A methionine on one helix of this cyanobacterial EthD family reductase sits amid a binding site that stretches from lysine-bearing helices to strands rich in aromatic side chains. The binder is a 92-residue miniprotein. All structures and binding effects here are inferred by computation, not observed.

Target: MTVSFFAIYKVPADKAVFDAHYFGTHRQLAQAIPGLLDYRINRVVASQMGESDLHMIVELVFESHSALKAAMASPQAKVAAQDVLKFGGEVVRFYVTEPASGPVI

Starting binder: DDDDLDDIWITLIRYQVELIIEALRELGFDEEAEEFEEVLRGDYASLSEFLTRLSPPPERAAASPDSAAKARRLGVYKELASHLRVLARMLS

Co-folded model of the target and the binder:
Amino acid sequence: MTVSFFAIYKVPADKAVFDAHYFGTHRQLAQAIPGLLDYRINRVVASQMGESDLHMIVELVFESHSALKAAMASPQAKVAAQDVLKFGGEVVRFYVTEPASGPVI
Amino acid sequence: DDDDLDDIWITLIRYQVELIIEALRELGFDEEAEEFEEVLRGDYASLSEFLTRLSPPPERAAASPDSAAKARRLGVYKELASHLRVLARMLS
């Protein structure tokens, strides 16, 4: 039913510089996006194979694909998306996800 | 639906191309910047159509004597998008 827009960041050249901008500037820009139901910021603290190649996993939750489309078209989303490119462009990948239903037996 | 997903990606890529244009103009590549600006003025029904227009035009590919130039330019776009995100940071 809901749809999520993920921003997944690999380890940047300087984690402290990345985090300072993310939490000092970017978070406020992302929080302003219209239609946002939830905003989940997850720091990667451990990986099975030792040191992770991922630094942070961010999820923006919307009611539907249509809601995400409208949100993406907003001036607030433009400002946030362009800010991501400035501090994390070389390490970010974006994904759109839906809740998955597994087999139920 | 698939149309909504295409529109989401087209919109995001338009924002990325705007930063690429800005970086190109700061570096003095005005002709290249104008080419991207022309692409942004178009309307696109699908992501595939949009990405095709972001590739170098066939005339410029034909002006290159290498028939693989089109494939390299698409690969260059993917690499350039990554690197221009860094350049856009440097220009801000």

The binder's first helix supplies most contacts, including those with target Met72. Each step mutates the working design, the best binder so far.

## Step 1

Problem: Does p.Asp4Lys/p.Thr11Trp/p.Leu12Val/p.Tyr15His undermine what the starting design does well?

Solution: Yes, severely, in the prediction. No reliable pose emerges. Lys4 replaces a salt bridge to target Lys69 with a like charge, and Trp11 may crowd target Met72. Val12 and His15 both shrink contacting side chains.

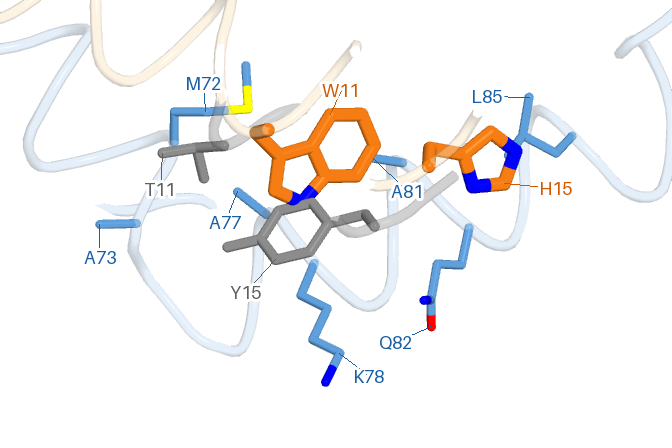
p.Tyr15His and p.Thr11Trp laid onto the earlier pose, with old side chains gray, new ones orange, and target residues, including Met72 and Gln82, blue. Dashes in these pictures mark polar contacts in a single prediction; only those that persist from model to model count as bonds in the text.

## Step 2

Problem: Say we introduce p.Thr11Glu/p.Glu18Arg. Gain, loss, or no real change in binding?

Solution: A large predicted loss, leaving the pose uncertain. Glu11 puts charge where threonine touched greasy target Met72. Arg18 reverses the charge that paired with target Lys78. Either could be responsible.

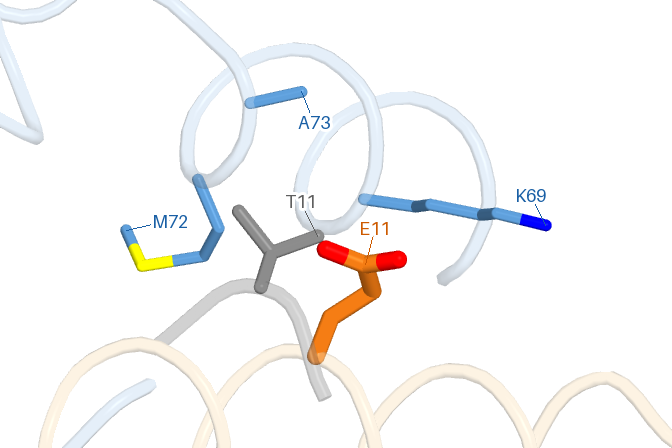
p.Thr11Glu near target Lys69, Met72 and Ala73.

## Step 3

Problem: Does the p.Leu5Asp/p.Trp9Phe variant bind less well than the working design?

Solution: Yes, less well, as modelled. Asp5 trades leucine's packing against target His65 for a hydrogen bond. Phe9 keeps target Phe94, Tyr95 and Val96 but misses Phe5, which tryptophan reached. Reduced nonpolar coverage is a plausible cause.

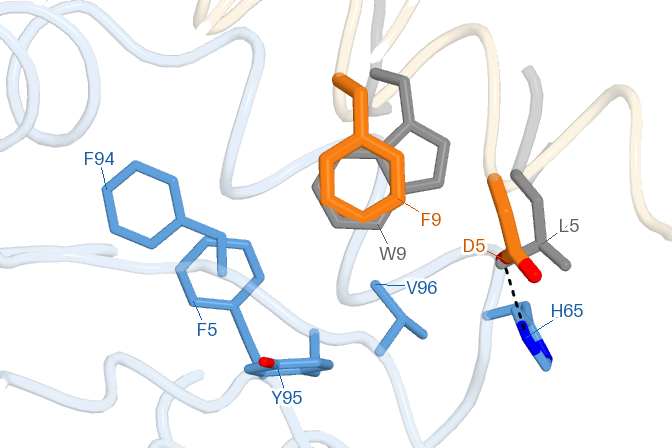
p.Trp9Phe and p.Leu5Asp beside target Phe5, His65, Phe94 and Val96.

## Step 4

Problem: Predict how p.Ile8Gly/p.Trp9Phe/p.Glu32Asp shifts affinity.

Solution: Downward; predicted affinity drops sharply, with no convincing pose. Glycine removes the side chain that met target Leu68, Lys69 and Met72 and may loosen the helix, while the neighboring ring shrinks. Binder Glu32 had no lasting contact.

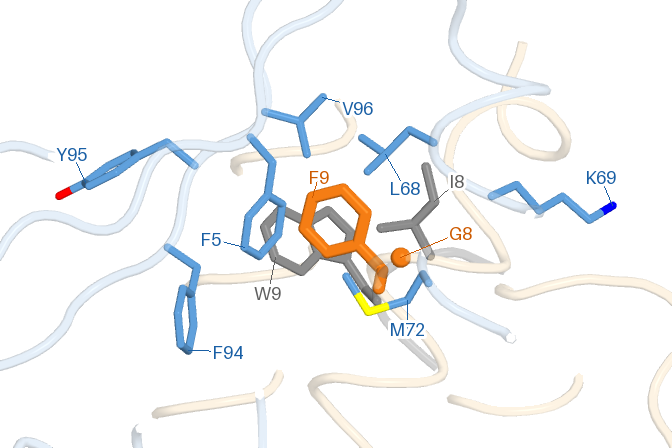
p.Trp9Phe and p.Ile8Gly laid onto the earlier pose, near target Leu68, Met72 and Phe94.

## Step 5

Problem: Does p.Asp1Ser/p.Gln16Ala/p.Ala23Lys/p.Val86Thr undermine the working design's hold on the target?

Solution: No, it is predicted to strengthen it, and becomes the working design. Ser1 keeps the backbone hydrogen bond to target His65. Ala16 only grazes target Leu85, where glutamine nestled, and Lys23 and Thr86 make no persistent contact. These contacts leave the gain unexplained.

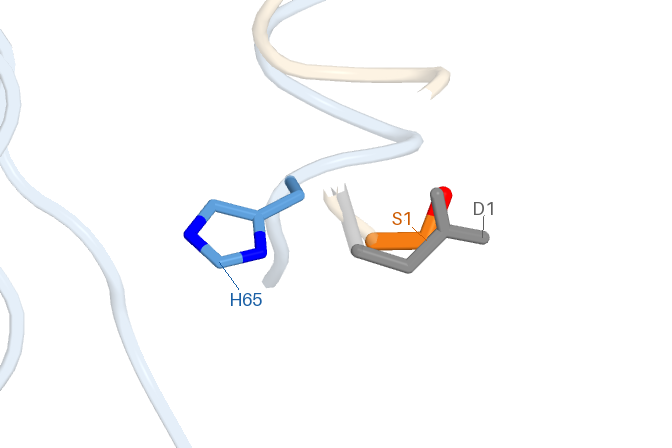
p.Asp1Ser beside target His65.

## Step 6

Problem: Say we introduce p.Asp4Leu/p.Tyr15Glu/p.Ala16Ser/p.Glu18Arg. Gain, loss, or no real change?

Solution: A large computed loss, without a dependable pose. The acids that paired with target Lys69 and Lys78 are gone, as is the ring that lay against target Lys78 and Gln82. These probably matter more than the small change beside target Leu85.

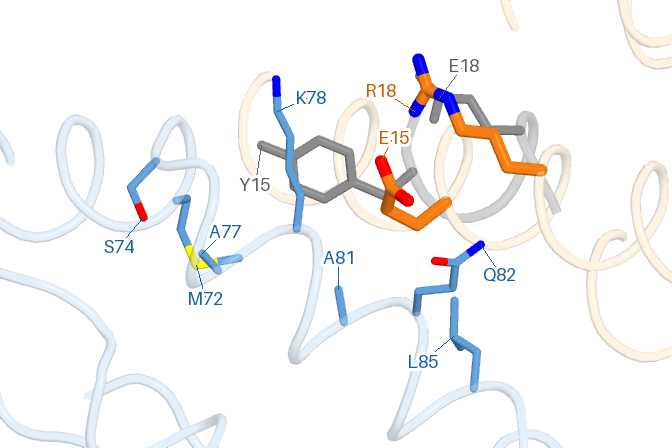
p.Tyr15Glu and p.Glu18Arg near target Met72, Lys78 and Gln82.

## Step 7

Problem: Does the p.Tyr15Pro/p.Leu19Phe/p.Leu24Tyr/p.His83Ser variant bind less well?

Solution: Yes, far less well in the model, which cannot place it with confidence. Proline may kink the main binding helix. Phe19 adds bulk where leucine met target Gln82, Leu85 and Lys86, and Ser83 replaces a histidine touching target Gly89 and Glu90.

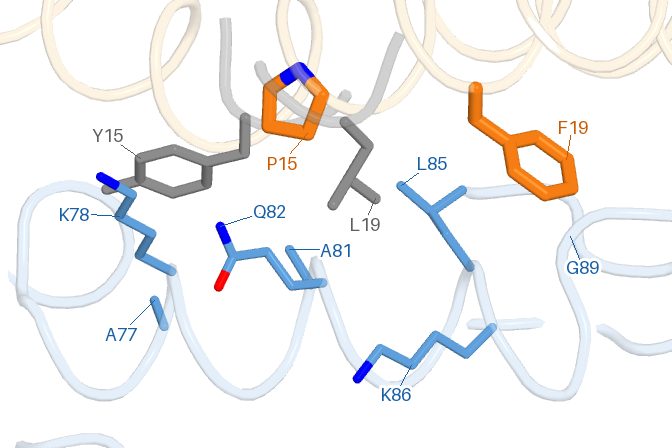
p.Tyr15Pro and p.Leu19Phe near target Lys78, Gln82 and Leu85.

## Step 8

Problem: Predict how p.Leu87Tyr/p.Met90Asp shifts affinity.

Solution: Neither way; affinity is likely unchanged, and the working design stays. On the binder's last helix, Tyr87 gains contact with target Phe94, while Asp90 gives up methionine's contact with target Arg93. The two may cancel.

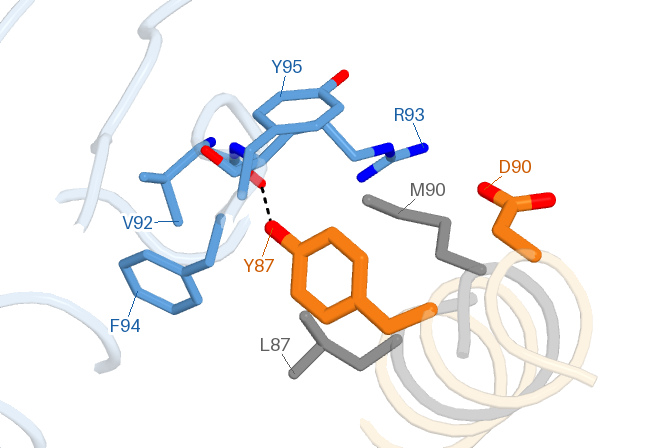
p.Leu87Tyr and p.Met90Asp near target Arg93 and Phe94.

## Step 9

Problem: Does p.Leu5Met/p.Leu12Ala/p.Met90Ile undermine the working design?

Solution: Yes, predicted binding weakens. Met5 retains target His65 and Val96, but Ala12 merely brushes target Met72, where leucine also reached Phe5 and Phe94. That may leave a hydrophobic gap. Ile90 also loses target Arg93.

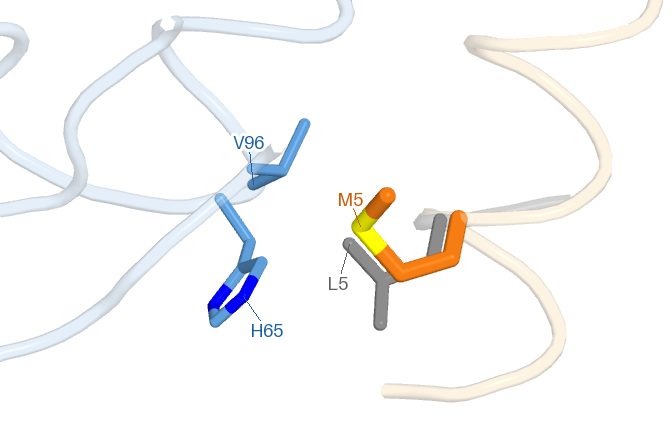
p.Leu5Met beside target His65 and Val96.

## Step 10

Problem: Say we introduce p.Leu51Lys/p.Pro58Ala. Gain, loss, or no real change?

Solution: A predicted gain, and both mutations carry forward. These positions in the binder's third helix have no stable target contact, so the effect is presumably indirect. Elsewhere, binder Ile8 regains target Met72 and binder Ser82 hydrogen-bonds to target Glu90.

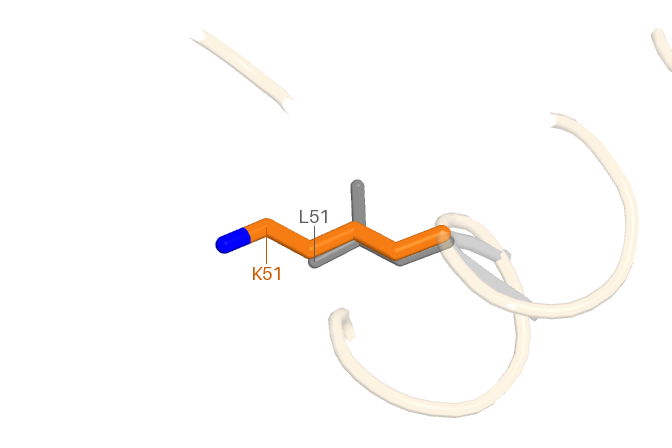
p.Leu51Lys, with no target residue close enough to draw.

## Step 11

Problem: Does the p.Asp4Glu/p.Asp7Asn/p.Leu12Met/p.Leu19His variant bind less well?

Solution: Yes, much less well, as computed. Both salt bridges to target Lys69 disappear: the longer Glu4 hydrogen-bonds to target Ser66 instead, and Asn7 is uncharged. His19 loses target Lys86. Met12 adds target Phe5 and Met72, apparently without compensating.

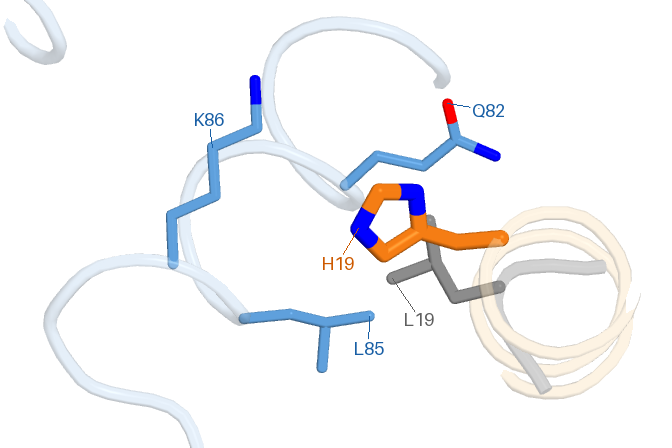
p.Leu19His beside target Gln82, Leu85 and Lys86.

## Step 12

Problem: Predict how p.Asp7Arg/p.Tyr15Lys/p.Ser82Asn/p.Arg85Lys shifts affinity.

Solution: Downward; affinity likely drops steeply, and the pose is unresolved. Arg7 and Lys15 bring positive charge to positions that faced target Lys69 and Lys78, suggesting repulsion. The other mutations alter the binder's polar partners for target Glu90.

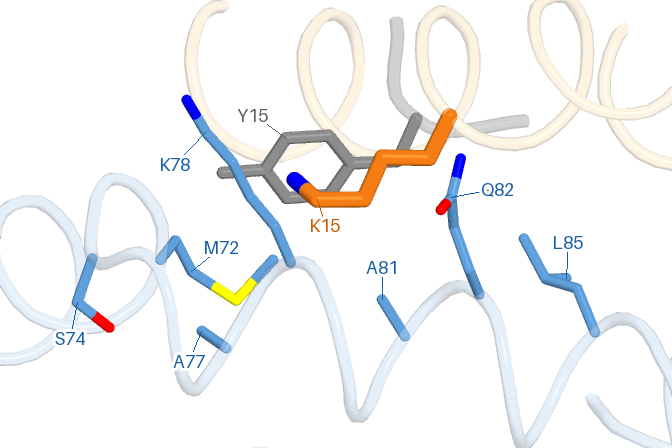
p.Tyr15Lys near target Met72, Lys78 and Gln82.

## Step 13

Problem: Does p.Asp66Ala/p.Ser67Gly undermine the working design?

Solution: No, it keeps pace in the prediction, but is not adopted. Both positions, where a binder loop enters the fourth helix, lack sustained target contact before and after, which fits the neutral result.

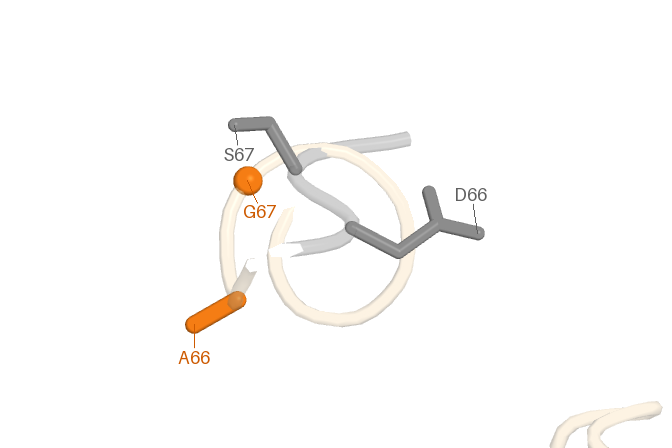
p.Asp66Ala and p.Ser67Gly, with the old binder laid onto the new pose and no target residue nearby.

## Step 14

Problem: Say we introduce p.Glu32Asp/p.Leu74Pro/p.Lys78Arg. Gain, loss, or no real change?

Solution: A modelled gain, giving a new working design. None of these binder positions, in the second and last helices, holds a target contact, so the interface offers no explanation. The shared p.Glu32Asp now looks an unlikely cause of step 4's loss.

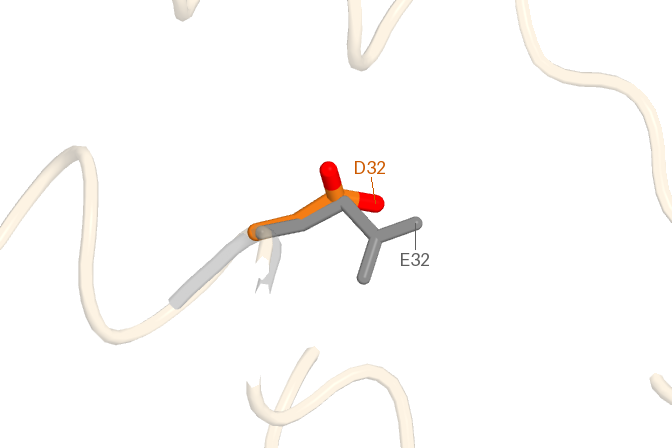
p.Glu32Asp, with no target residue within drawing range.

## Step 15

Problem: Does the p.Leu5Phe/p.Tyr15His/p.Leu19Met variant bind less well?

Solution: Yes, it is expected to bind less well. His15 keeps tyrosine's hydrogen bonds to target Met72 and Gln82, but leans on Ala81 instead of Gln82. Met19 preserves leucine's contacts. Phe5 on the binder adds target Glu98, yet its bulk may displace neighboring Asp4, which stops packing against target His65 and Lys69.

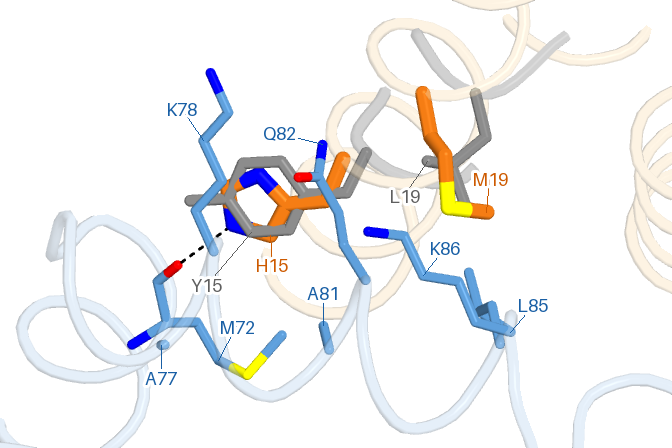
p.Tyr15His and p.Leu19Met near target Met72, Ala81, Gln82 and Leu85.

## Step 16

Problem: Predict how p.Ile8Phe/p.Thr11Ala/p.Leu12Gln shifts affinity.

Solution: Downward; affinity likely drops. Phe8 reaches target Phe5, Met72 and Val96 but leaves Lys69, and binder Trp9 loses target Phe5, perhaps crowded out. Ala11 scarcely meets target Met72, and Gln12 sets a polar amide against target Met72 and Phe94.

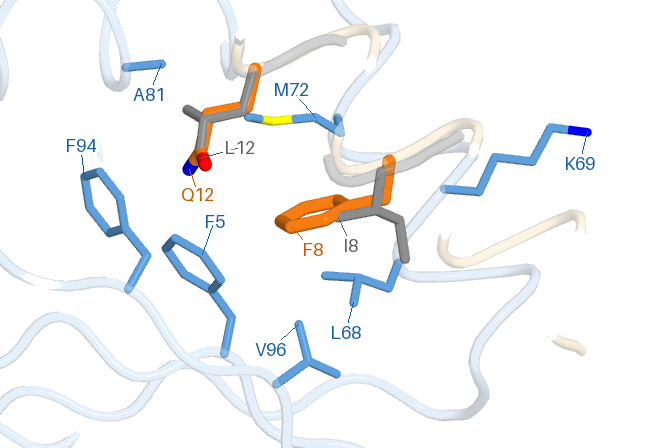
p.Ile8Phe and p.Leu12Gln near target Phe5, Leu68, Met72 and Phe94.

## Step 17

Problem: Does p.Ile8Lys/p.Ala16Val/p.Arg85Lys/p.Arg89His undermine the working design?

Solution: Yes, heavily, in the prediction, and no trustworthy pose remains. Lys8 puts positive charge where isoleucine met target Leu68 and Lys69, a likely mismatch. Val16 adds bulk near target Leu85, and the replaced arginines had engaged target Glu90 and Gly89.

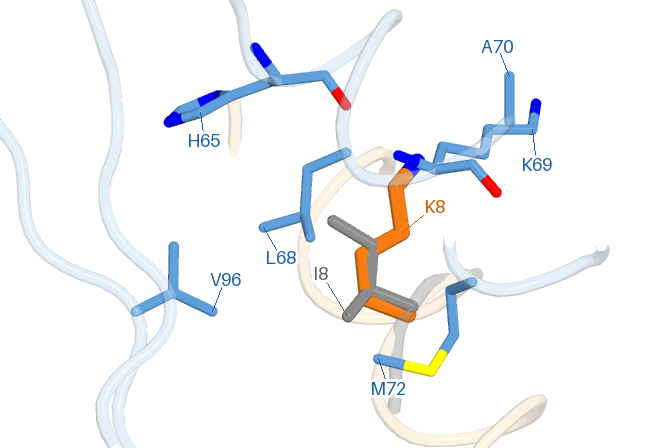
p.Ile8Lys laid onto the earlier pose, near target Leu68, Lys69 and Met72.

## What the target wants

The best design combines steps 5, 10 and 14. Its modelled interface is confident, and its predicted binding is far better than at the start.

Final binder: SDDDLDDIWITLIRYAVELIIEKLRELGFDEDAEEFEEVLRGDYASLSEFKTRLSPPAERAAASPDSAAKARRPGVYRELASHLRTLARMLS

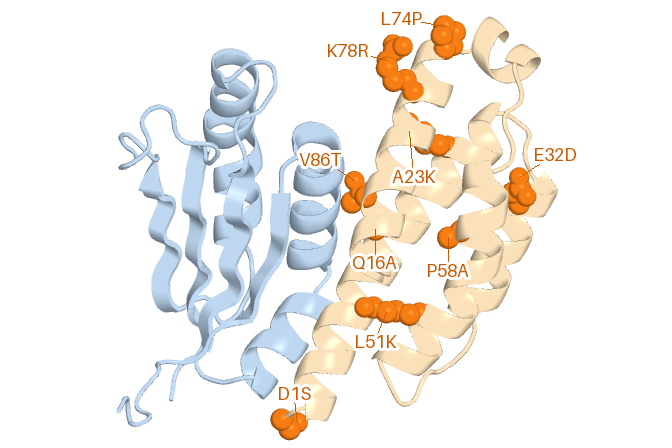
The final complex, with the target pale blue, the binder pale orange, and side chains that differ from the start as orange spheres.

Mutations always came in groups, so individual preferences are inferences. The predictions favor preserving the binding face of the first helix; the gains came with changes at its margins or elsewhere.

That face has a hydrophobic center: binder Leu5 against target His65 and Val96, Ile8 against Leu68, Trp9 across Phe5 and Phe94 to Val96, and Leu12 against Phe94. Small, uncharged binder Thr11 suits target Met72. Binder Tyr15 combines a large ring with a hydrogen bond to that methionine's backbone, and binder Leu19 covers target Leu85.

Around this center, the predictions favor acids: binder Asp4 and Asp7 for target Lys69, and binder Glu18 for target Lys78. From the last helix, binder Ser82 and Arg85 add polar contacts with target Glu90.

Variants fare worse in the models when they put positive charge opposite the target's lysines, shrink or add polarity to the hydrophobic center, or place glycine or proline within the binding helix. Extra contacts from larger side chains do not guarantee a predicted gain.